# Tuning a nanobody against a bacterial OB fold

The starting design is a nanobody that sits across the strands and neighbouring loops of an OB-fold domain-containing protein from the bacterium Endozoicomonas. All structures and binding effects described here come from computational prediction, not from experiments.

Target sequence: MNKTLTAFLAASTIALTTGNAFAEYTGPGSTPKISDVASINKNPIDDTQVELTGYLTKKIDKETYLFSDGKDSIQVEIDSEDLPHVSINEKTQVKISGEVEAGSFETTEIEVEKISII

Starting nanobody: QVQLVESGGGLVQPGGSLRLSCAASGFDFDDKLMNWVRQPPGKGLEWVSDINLDGTDKTYADSVEGRFTIIRDNDKKMVYLQMTSLKTEDTAVYYCARGYAYYNSDGFAFRFDYEGQGTQVTVSS

The two are predicted to dock like this:
Amino acid sequence: MNKTLTAFLAASTIALTTGNAFAEYTGPGSTPKISDVASINKNPIDDTQVELTGYLTKKIDKETYLFSDGKDSIQVEIDSEDLPHVSINEKTQVKISGEVEAGSFETTEIEVEKISII
Amino acid sequence: QVQLVESGGGLVQPGGSLRLSCAASGFDFDDKLMNWVRQPPGKGLEWVSDINLDGTDKTYADSVEGRFTIIRDNDKKMVYLQMTSLKTEDTAVYYCARGYAYYNSDGFAFRFDYEGQGTQVTVSS
Repeated sequence: MNKTLTAFLAASTIALTTGNAFAEYTGPGSTPKISDVASINKNPIDDTQVELTGYLTKKIDKETYLFSDGKDSIQVEIDSEDLPHVSINEKTQVKISGEVEAGSFETTEIEVEKISII
Repeated sequence: QVQLVESGGGLVQPGGSLRLSCAASGFDFDDKLMNWVRQPPGKGLEWVSDINLDGTDKTYADSVEGRFTIIRDNDKKMVYLQMTSLKTEDTAVYYCARGYAYYNSDGFAFRFDYEGQGTQVTVSS
């Protein structure tokens, strides 16, 4: 019955990045970011980079939200310190970027690295 | 060990009222979106209602809005469904569930990772 586990964050101490902004390399060997929630849900590949525009439609846990791009929905993990420092709600359009967390026995979700209001 | 235990079902006449209870244990209940779902005889699961972590946001299926109220008590780790103006089509096994409902390209869908054993509600003359 329960093969879809509650979202569990893998590896809490992966890497500390410096605060420096880096230009993203887009040349040969780079992988395009996925920008469509339905594509992620249909073929979830762990560690895939995503950049999505849409809405945080519902808070489902302390740091877990449901995100919709208008066509499909996916759960996303956003540390509270990463949220915008102004109030947002289910009607605030946001852009999120981060990576897919997926596995055979895990709920697919996005580990959000950056969120901004559009 | 996660447990959800529903109670309060029974036989009631159309127009009547009933309050379902769900006792939760074995997890951090205060941090979870909670749901009521039901299974009418011979049919699939039907989402009824959800309630957010602190009880400030509640949503309902169109078929029950205005008649049912979802309530949570985080101190007691309880979820309730207050049902009024009951109809024969409300007859079902009712489950409380941890998880959420969402839209995808195929329509409205559910992801529940735990649910109880259910409690039978029968609305009949």

Numbering runs sequentially along each chain and follows no antibody scheme. The binder's Asp31, Lys32 and Asp50 form salt bridges with the target's Lys62, Asp61 and Lys58, respectively. Binder Leu33, Leu53 and Tyr100 gather around target Ile60, while the rest of the long third binding loop, CDR3, reaches target Lys71, Asp72, Ser73 and Thr107.

Each variant is built from and compared with the template, meaning the best design so far.

## Around the target's Lys58, Ile60 and Thr107

What does D50I/L53H do to the starting design?

Result: Predicted binding is much weaker. The swaps remove binder Asp50's salt bridge to target Lys58 and put a more polar histidine where leucine lies against target Ile60. The variant cannot be placed reliably on the target, and either change could be responsible.

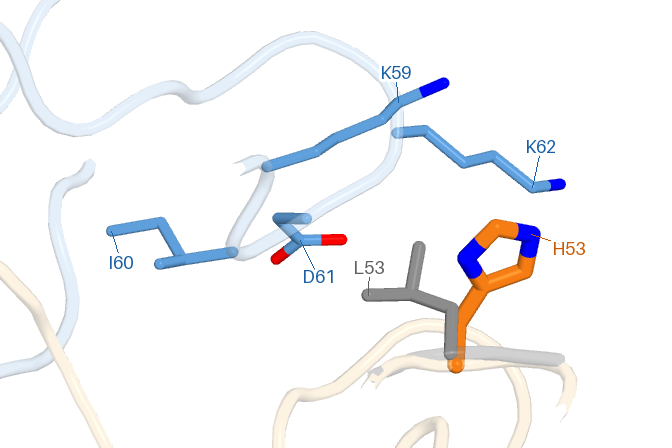
L53H overlaid on the template's pose, with the old side chain gray, the new one orange, and target Lys59, Ile60, Asp61 and Lys62 blue. Here and below, any dashes link polar atoms that lie close in one sampled model; the discussion ignores those that don't recur across predictions.

Does Y114H, at the end of CDR3, make a difference?

Result: Predicted affinity is about the same, so the template stays. Neither ring makes lasting contact with the target. Binder Arg111 loses its contact with target Thr107, apparently at little cost.

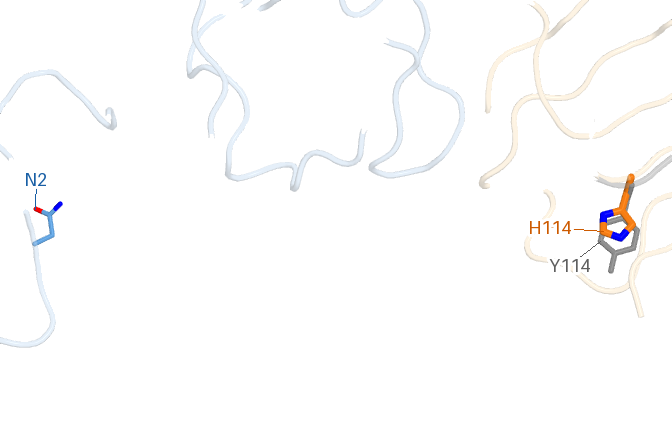
Y114H, shown with target Asn2.

How does F108P/R111Y fare within that loop?

Result: The modelled interaction is essentially unchanged, and the swaps are not kept. Binder position 108 has no steady partner before or after, and Tyr111 rests against target Thr107 as arginine does. The pose shifts and binder Ser105 gains hydrogen bonds to target Asp72, without a net benefit.

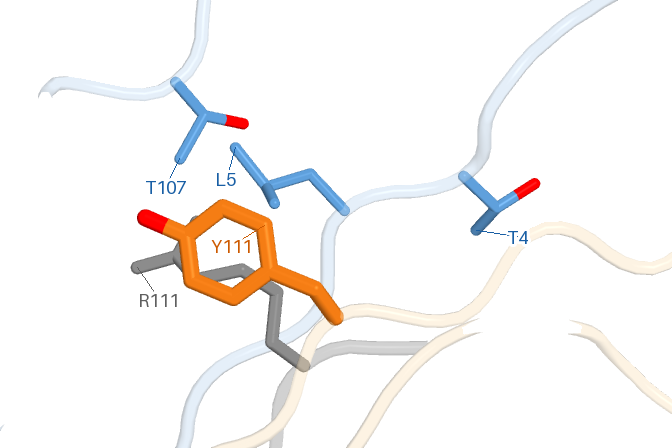
R111Y, shown with target Thr4, Leu5 and Thr107.

## CDR3 and the target's Lys59

What happens with Y103N?

Result: Predicted affinity is higher, and this variant becomes the template. Both side chains only graze target Asp72 and Ser73, with asparagine also brushing Lys71. Elsewhere, binder Ser105 gains hydrogen bonds to target Asp72, and binder Asp31 stops packing against target Lys62. The benefit may be indirect, with a smaller residue letting the loop settle differently.

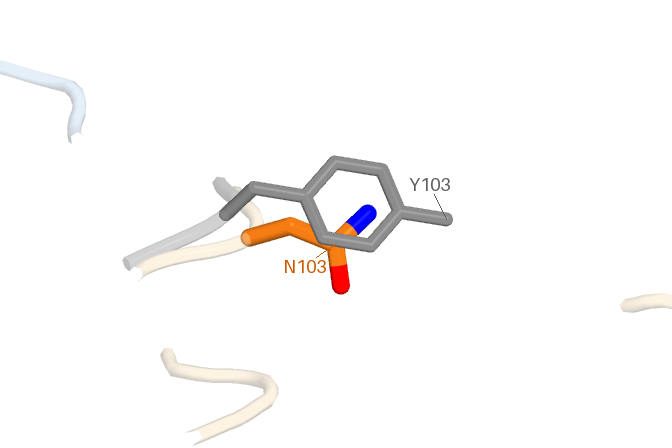
Y103N, with no target residue near enough to be drawn.

What about L53Q/N103V, which revisits that position?

Result: The modelled interaction gets stronger, and both swaps enter the template. Binder Leu53 by now lies against target Lys59; glutamine keeps that contact and adds a hydrogen bond to the lysine's backbone, which a leucine side chain cannot do. Binder Val103 only skims target Lys71, and binder Ser105 loses its backbone bond to that residue. The glutamine's bond is a plausible cause, though neither swap is tested alone.

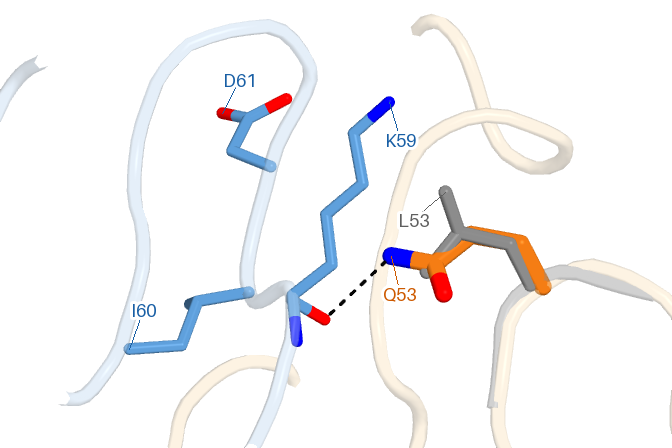
L53Q near target Lys59, Ile60 and Asp61, with the old binder overlaid on the new pose.

How does the design respond to A109G/R111N?

Result: There is a predicted gain, and the pair is carried forward. Binder Asn111 hydrogen-bonds to target Thr107 as the template's arginine does, but without its packing. Binder position 109 has no steady contact either way. Binder Asp31 regains its salt bridge to target Lys62, while binder Tyr102 eases away from target Leu66. A more flexible loop or a compact polar side chain might help, but their effects cannot be separated.

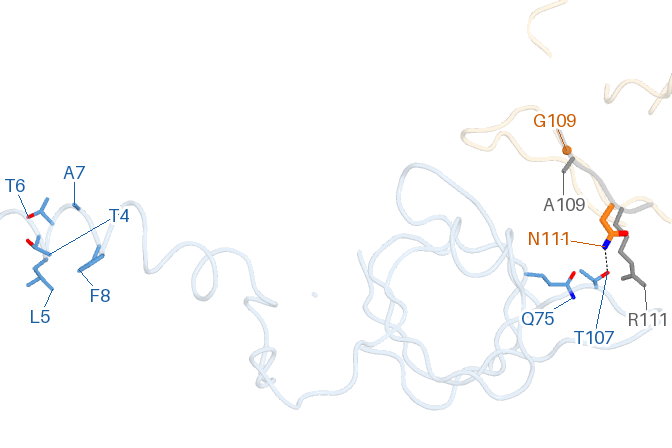
A109G/R111N, shown with target Thr4 through Phe8, Gln75 and Thr107.

## The salt bridges and the patch around target Leu66

What follows from D50N/S105I?

Result: A large predicted loss follows, and no dependable pose emerges. Asparagine lacks the charge that binder Asp50 offers target Lys58, and isoleucine lacks the hydroxyl that binder Ser105 offers target Asp72. Two polar anchors are probably compromised at once.

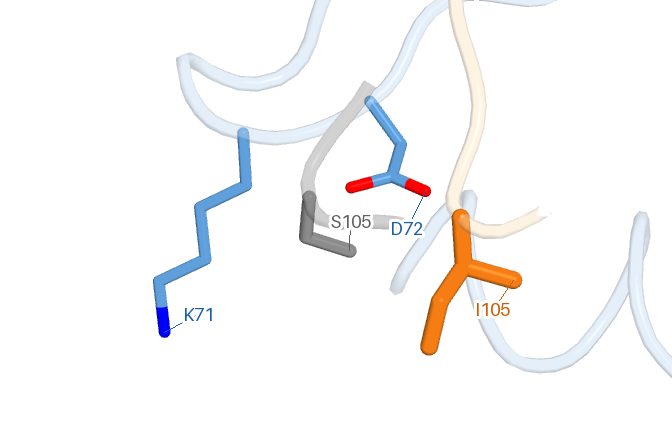
S105I overlaid on the template's pose, beside target Lys71 and Asp72.

How does Y100V/Y102L, exchanging aromatic for aliphatic side chains, turn out?

Result: Predicted affinity is far lower. In a shifted pose, binder Val100 still meets target Ile60 and Leu66 but loses tyrosine's packing and hydrogen bond with target Gln75. Binder position 102 makes only glancing contacts before and after. Binder Asn111 picks up a bond to target Gln75, which seems a poor substitute for the reach of Tyr100.

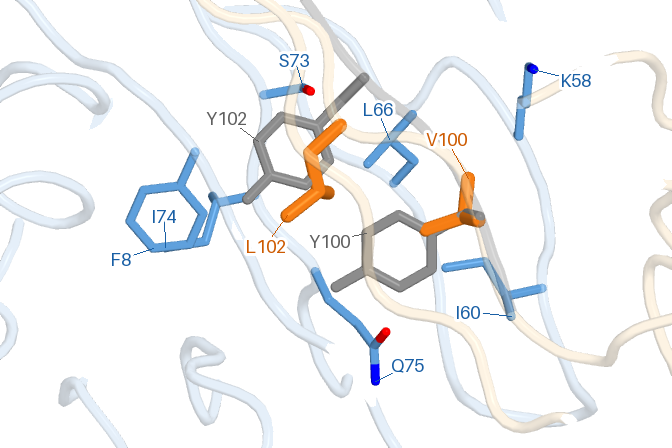
Y100V/Y102L near target Ile60, Leu66, Ser73 and Gln75, with the old binder overlaid on the new pose.

What is the effect of D31A/Y102S?

Result: The modelled interaction gets much weaker, leaving the binder's placement uncertain. Alanine cannot keep binder Asp31's salt bridge to target Lys62. Binder Tyr102 only brushes target Leu66 and Ser73, but its ring may support the loop's shape, so either swap could matter.

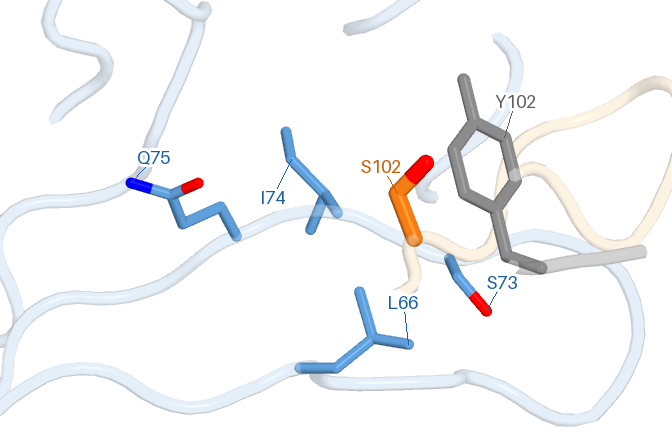
Y102S overlaid on the template's pose, with target Leu66, Ser73, Ile74 and Gln75.

## The target loop at Lys71 and Asp72

Where does Q53D/S105Y take the design?

Result: Predicted binding is weaker. The shorter binder Asp53 hardly reaches target Lys59 and loses the bond to its backbone. Binder Tyr105 trades serine's bonds to target Asp72 for packing and a backbone bond with target Lys71. Binder Thr59 gains a hydrogen bond to target Lys58, but binder Asp31 loses its salt bridge. The new contacts appear to be worth less than the old.

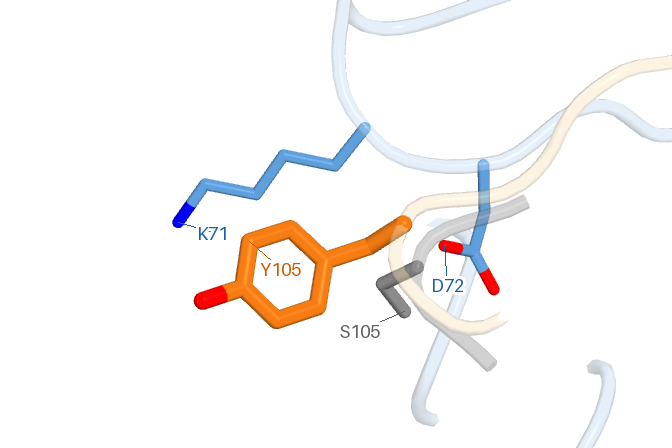
S105Y beside target Lys71 and Asp72.

And the neighbouring pair N104S/S105E?

Result: This is a predicted loss. Binder Ser104 still touches target Asp72 but lacks asparagine's hydrogen bond to the backbone of target Ser73. Binder Glu105 engages target Lys71 instead of Asp72, perhaps because the two acids repel each other.

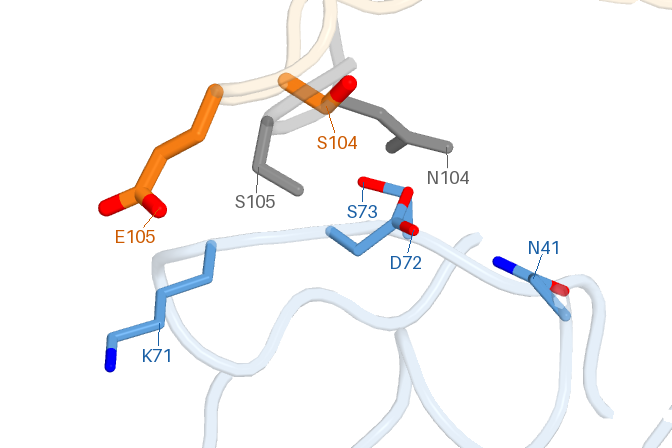
N104S/S105E, shown with target Asn41, Lys71, Asp72 and Ser73.

## The target's charged stretch from Lys58 to Lys62

What does K32R/A101W change?

Result: Predicted affinity is much lower. Binder Arg32 keeps lysine's packing and salt bridge with target Asp61, and binder Trp101 gains a backbone hydrogen bond to target Lys58, which alanine only grazes. Binder Asp31 goes from a salt bridge to simple packing with target Lys62. These contacts do not explain so large a drop, though tryptophan's bulk may be hard to accommodate.

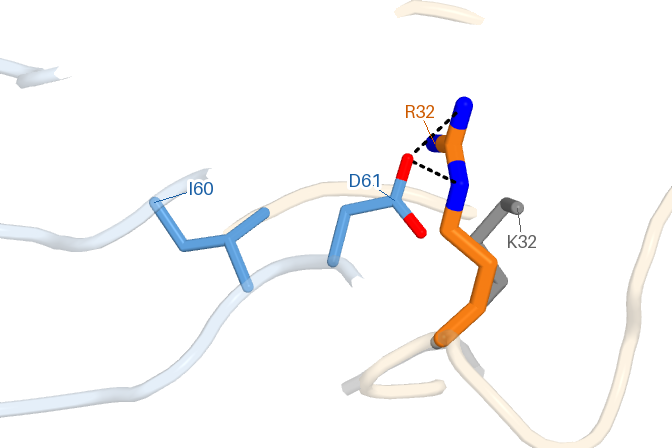
K32R beside target Ile60 and Asp61.

How does the same arginine do in K32R/D50I?

Result: Predicted binding is far weaker, with no trustworthy pose. Arginine retains the charge that suits target Asp61, but isoleucine cannot pair with target Lys58. Every variant lacking binder Asp50 fares this way, which points to its salt bridge, although each carries a second swap.

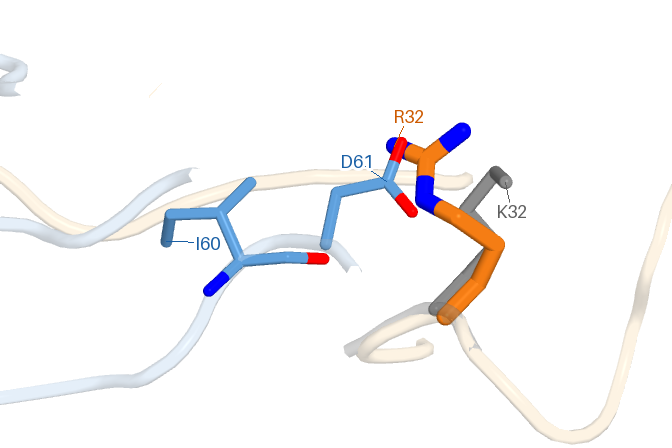
K32R overlaid on the template's pose, beside target Ile60 and Asp61.

What does D31N do on its own?

Result: The modelled interaction gets weaker. Binder Asp31 sits near the like-charged target Asp61 while forming a salt bridge with target Lys62. Neutral asparagine merely rests against that lysine, and the pose shifts. The attraction therefore seems to outweigh the nearby repulsion.

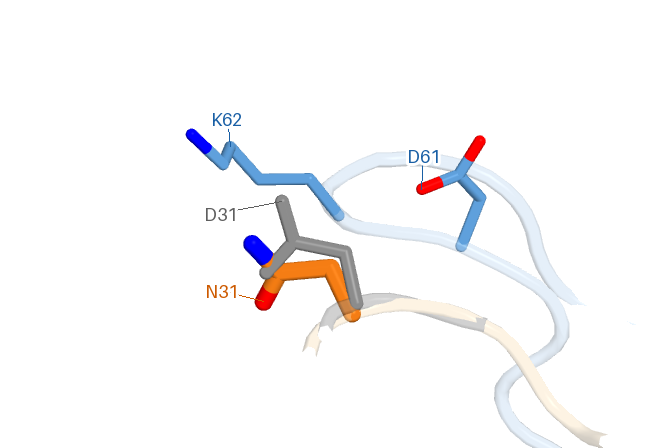
D31N near target Asp61 and Lys62, with the old binder overlaid on the new pose.

## CDR3 and the target's strands

What comes of Y102G/N104G?

Result: The predicted loss is large, and the complex cannot be modelled with confidence. Glycines remove binder Asn104's contacts with target Asp72 and Ser73, along with binder Tyr102's light touch on target Leu66 and Ser73. They may also leave the loop too floppy.

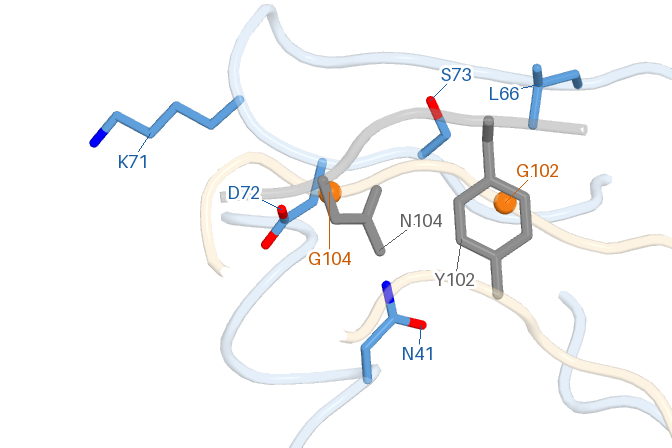
Y102G/N104G overlaid on the template's pose, with target Asn41, Leu66, Lys71, Asp72 and Ser73.

How does the interface take the positive charges of Y100K/S105R?

Result: Predicted binding is much weaker, and the pose is unresolved. Lysine brings a charge to where binder Tyr100 covers the hydrophobic target residues Ile60 and Leu66, which is probably costly. Arginine could in principle pair with target Asp72, but may be too long to stand in for binder Ser105.

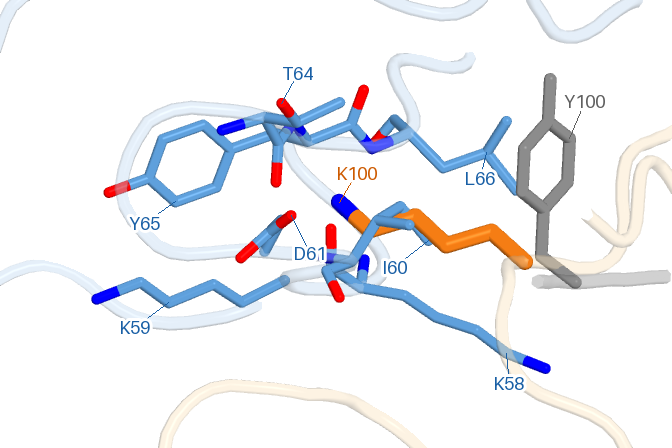
Y100K overlaid on the template's pose, with target residues including Lys58, Ile60 and Leu66.

What is the outcome of T59E/S105N?

Result: Predicted affinity is lower. Binder Glu59 forms a salt bridge with target Lys58, which threonine scarcely reaches, and binder Ala101 gains a backbone bond to the same lysine. Binder Asn105 adds contacts with target Lys71 and keeps the backbone bond to target Asp72, but loses serine's side-chain bond. That loss may matter, though the contacts alone do not explain the outcome.

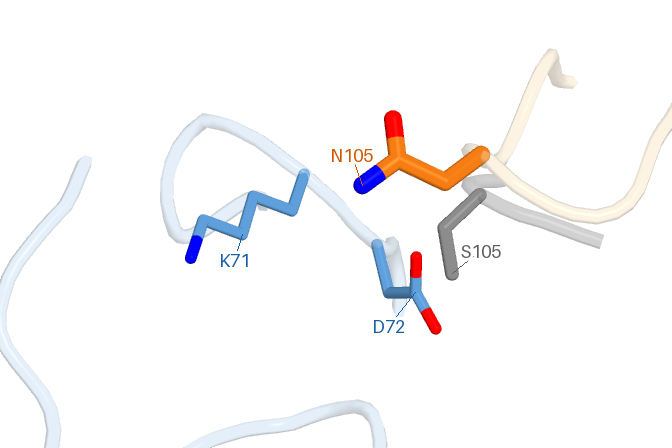
S105N beside target Lys71 and Asp72.

## What this target wants from a binder

The best design is the template carrying L53Q/Y103V/A109G/R111N. Its predicted binding is much stronger than the starting design's, and its interface is modelled with confidence.

Final nanobody: QVQLVESGGGLVQPGGSLRLSCAASGFDFDDKLMNWVRQPPGKGLEWVSDINQDGTDKTYADSVEGRFTIIRDNDKKMVYLQMTSLKTEDTAVYYCARGYAYVNSDGFGFNFDYEGQGTQVTVSS

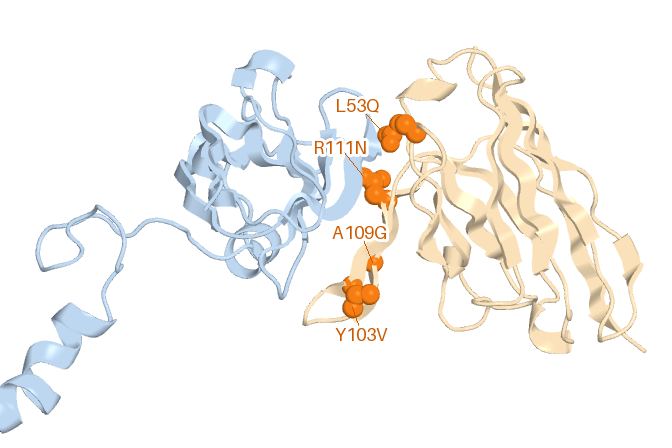
The final complex, with the target pale blue, the binder pale orange and side chains that differ from the start as orange spheres.

The predictions favor a binder that matches the target's alternating charges: Asp50 for target Lys58, Lys32 for target Asp61 and Asp31 for target Lys62. Between them, target Ile60 takes hydrophobic cover from binder Leu33, which also bonds to its backbone, and from binder Tyr100, which extends to target Leu66 and Gln75.

Around that core, the favored side chains are neutral and polar. Binder Gln53 and Asn104 hydrogen-bond to the target backbone at Lys59 and Ser73, while binder Ser105 and Asn111 bond to target Asp72 and Thr107. Binder position 103 hardly meets the target, yet does better with something smaller than tyrosine.

The predictions argue against neutralizing binder Asp31 or Asp50, stripping the rings from positions 100 and 102, crowding position 101, shortening Asn104 or enlarging Ser105. Most of these cautions rest on paired swaps, so the blame on any single position is tentative. Added contacts do not guarantee a predicted gain: this surface seems to reward keeping the charge pairs and hydrophobic core intact while adjusting the residues around them.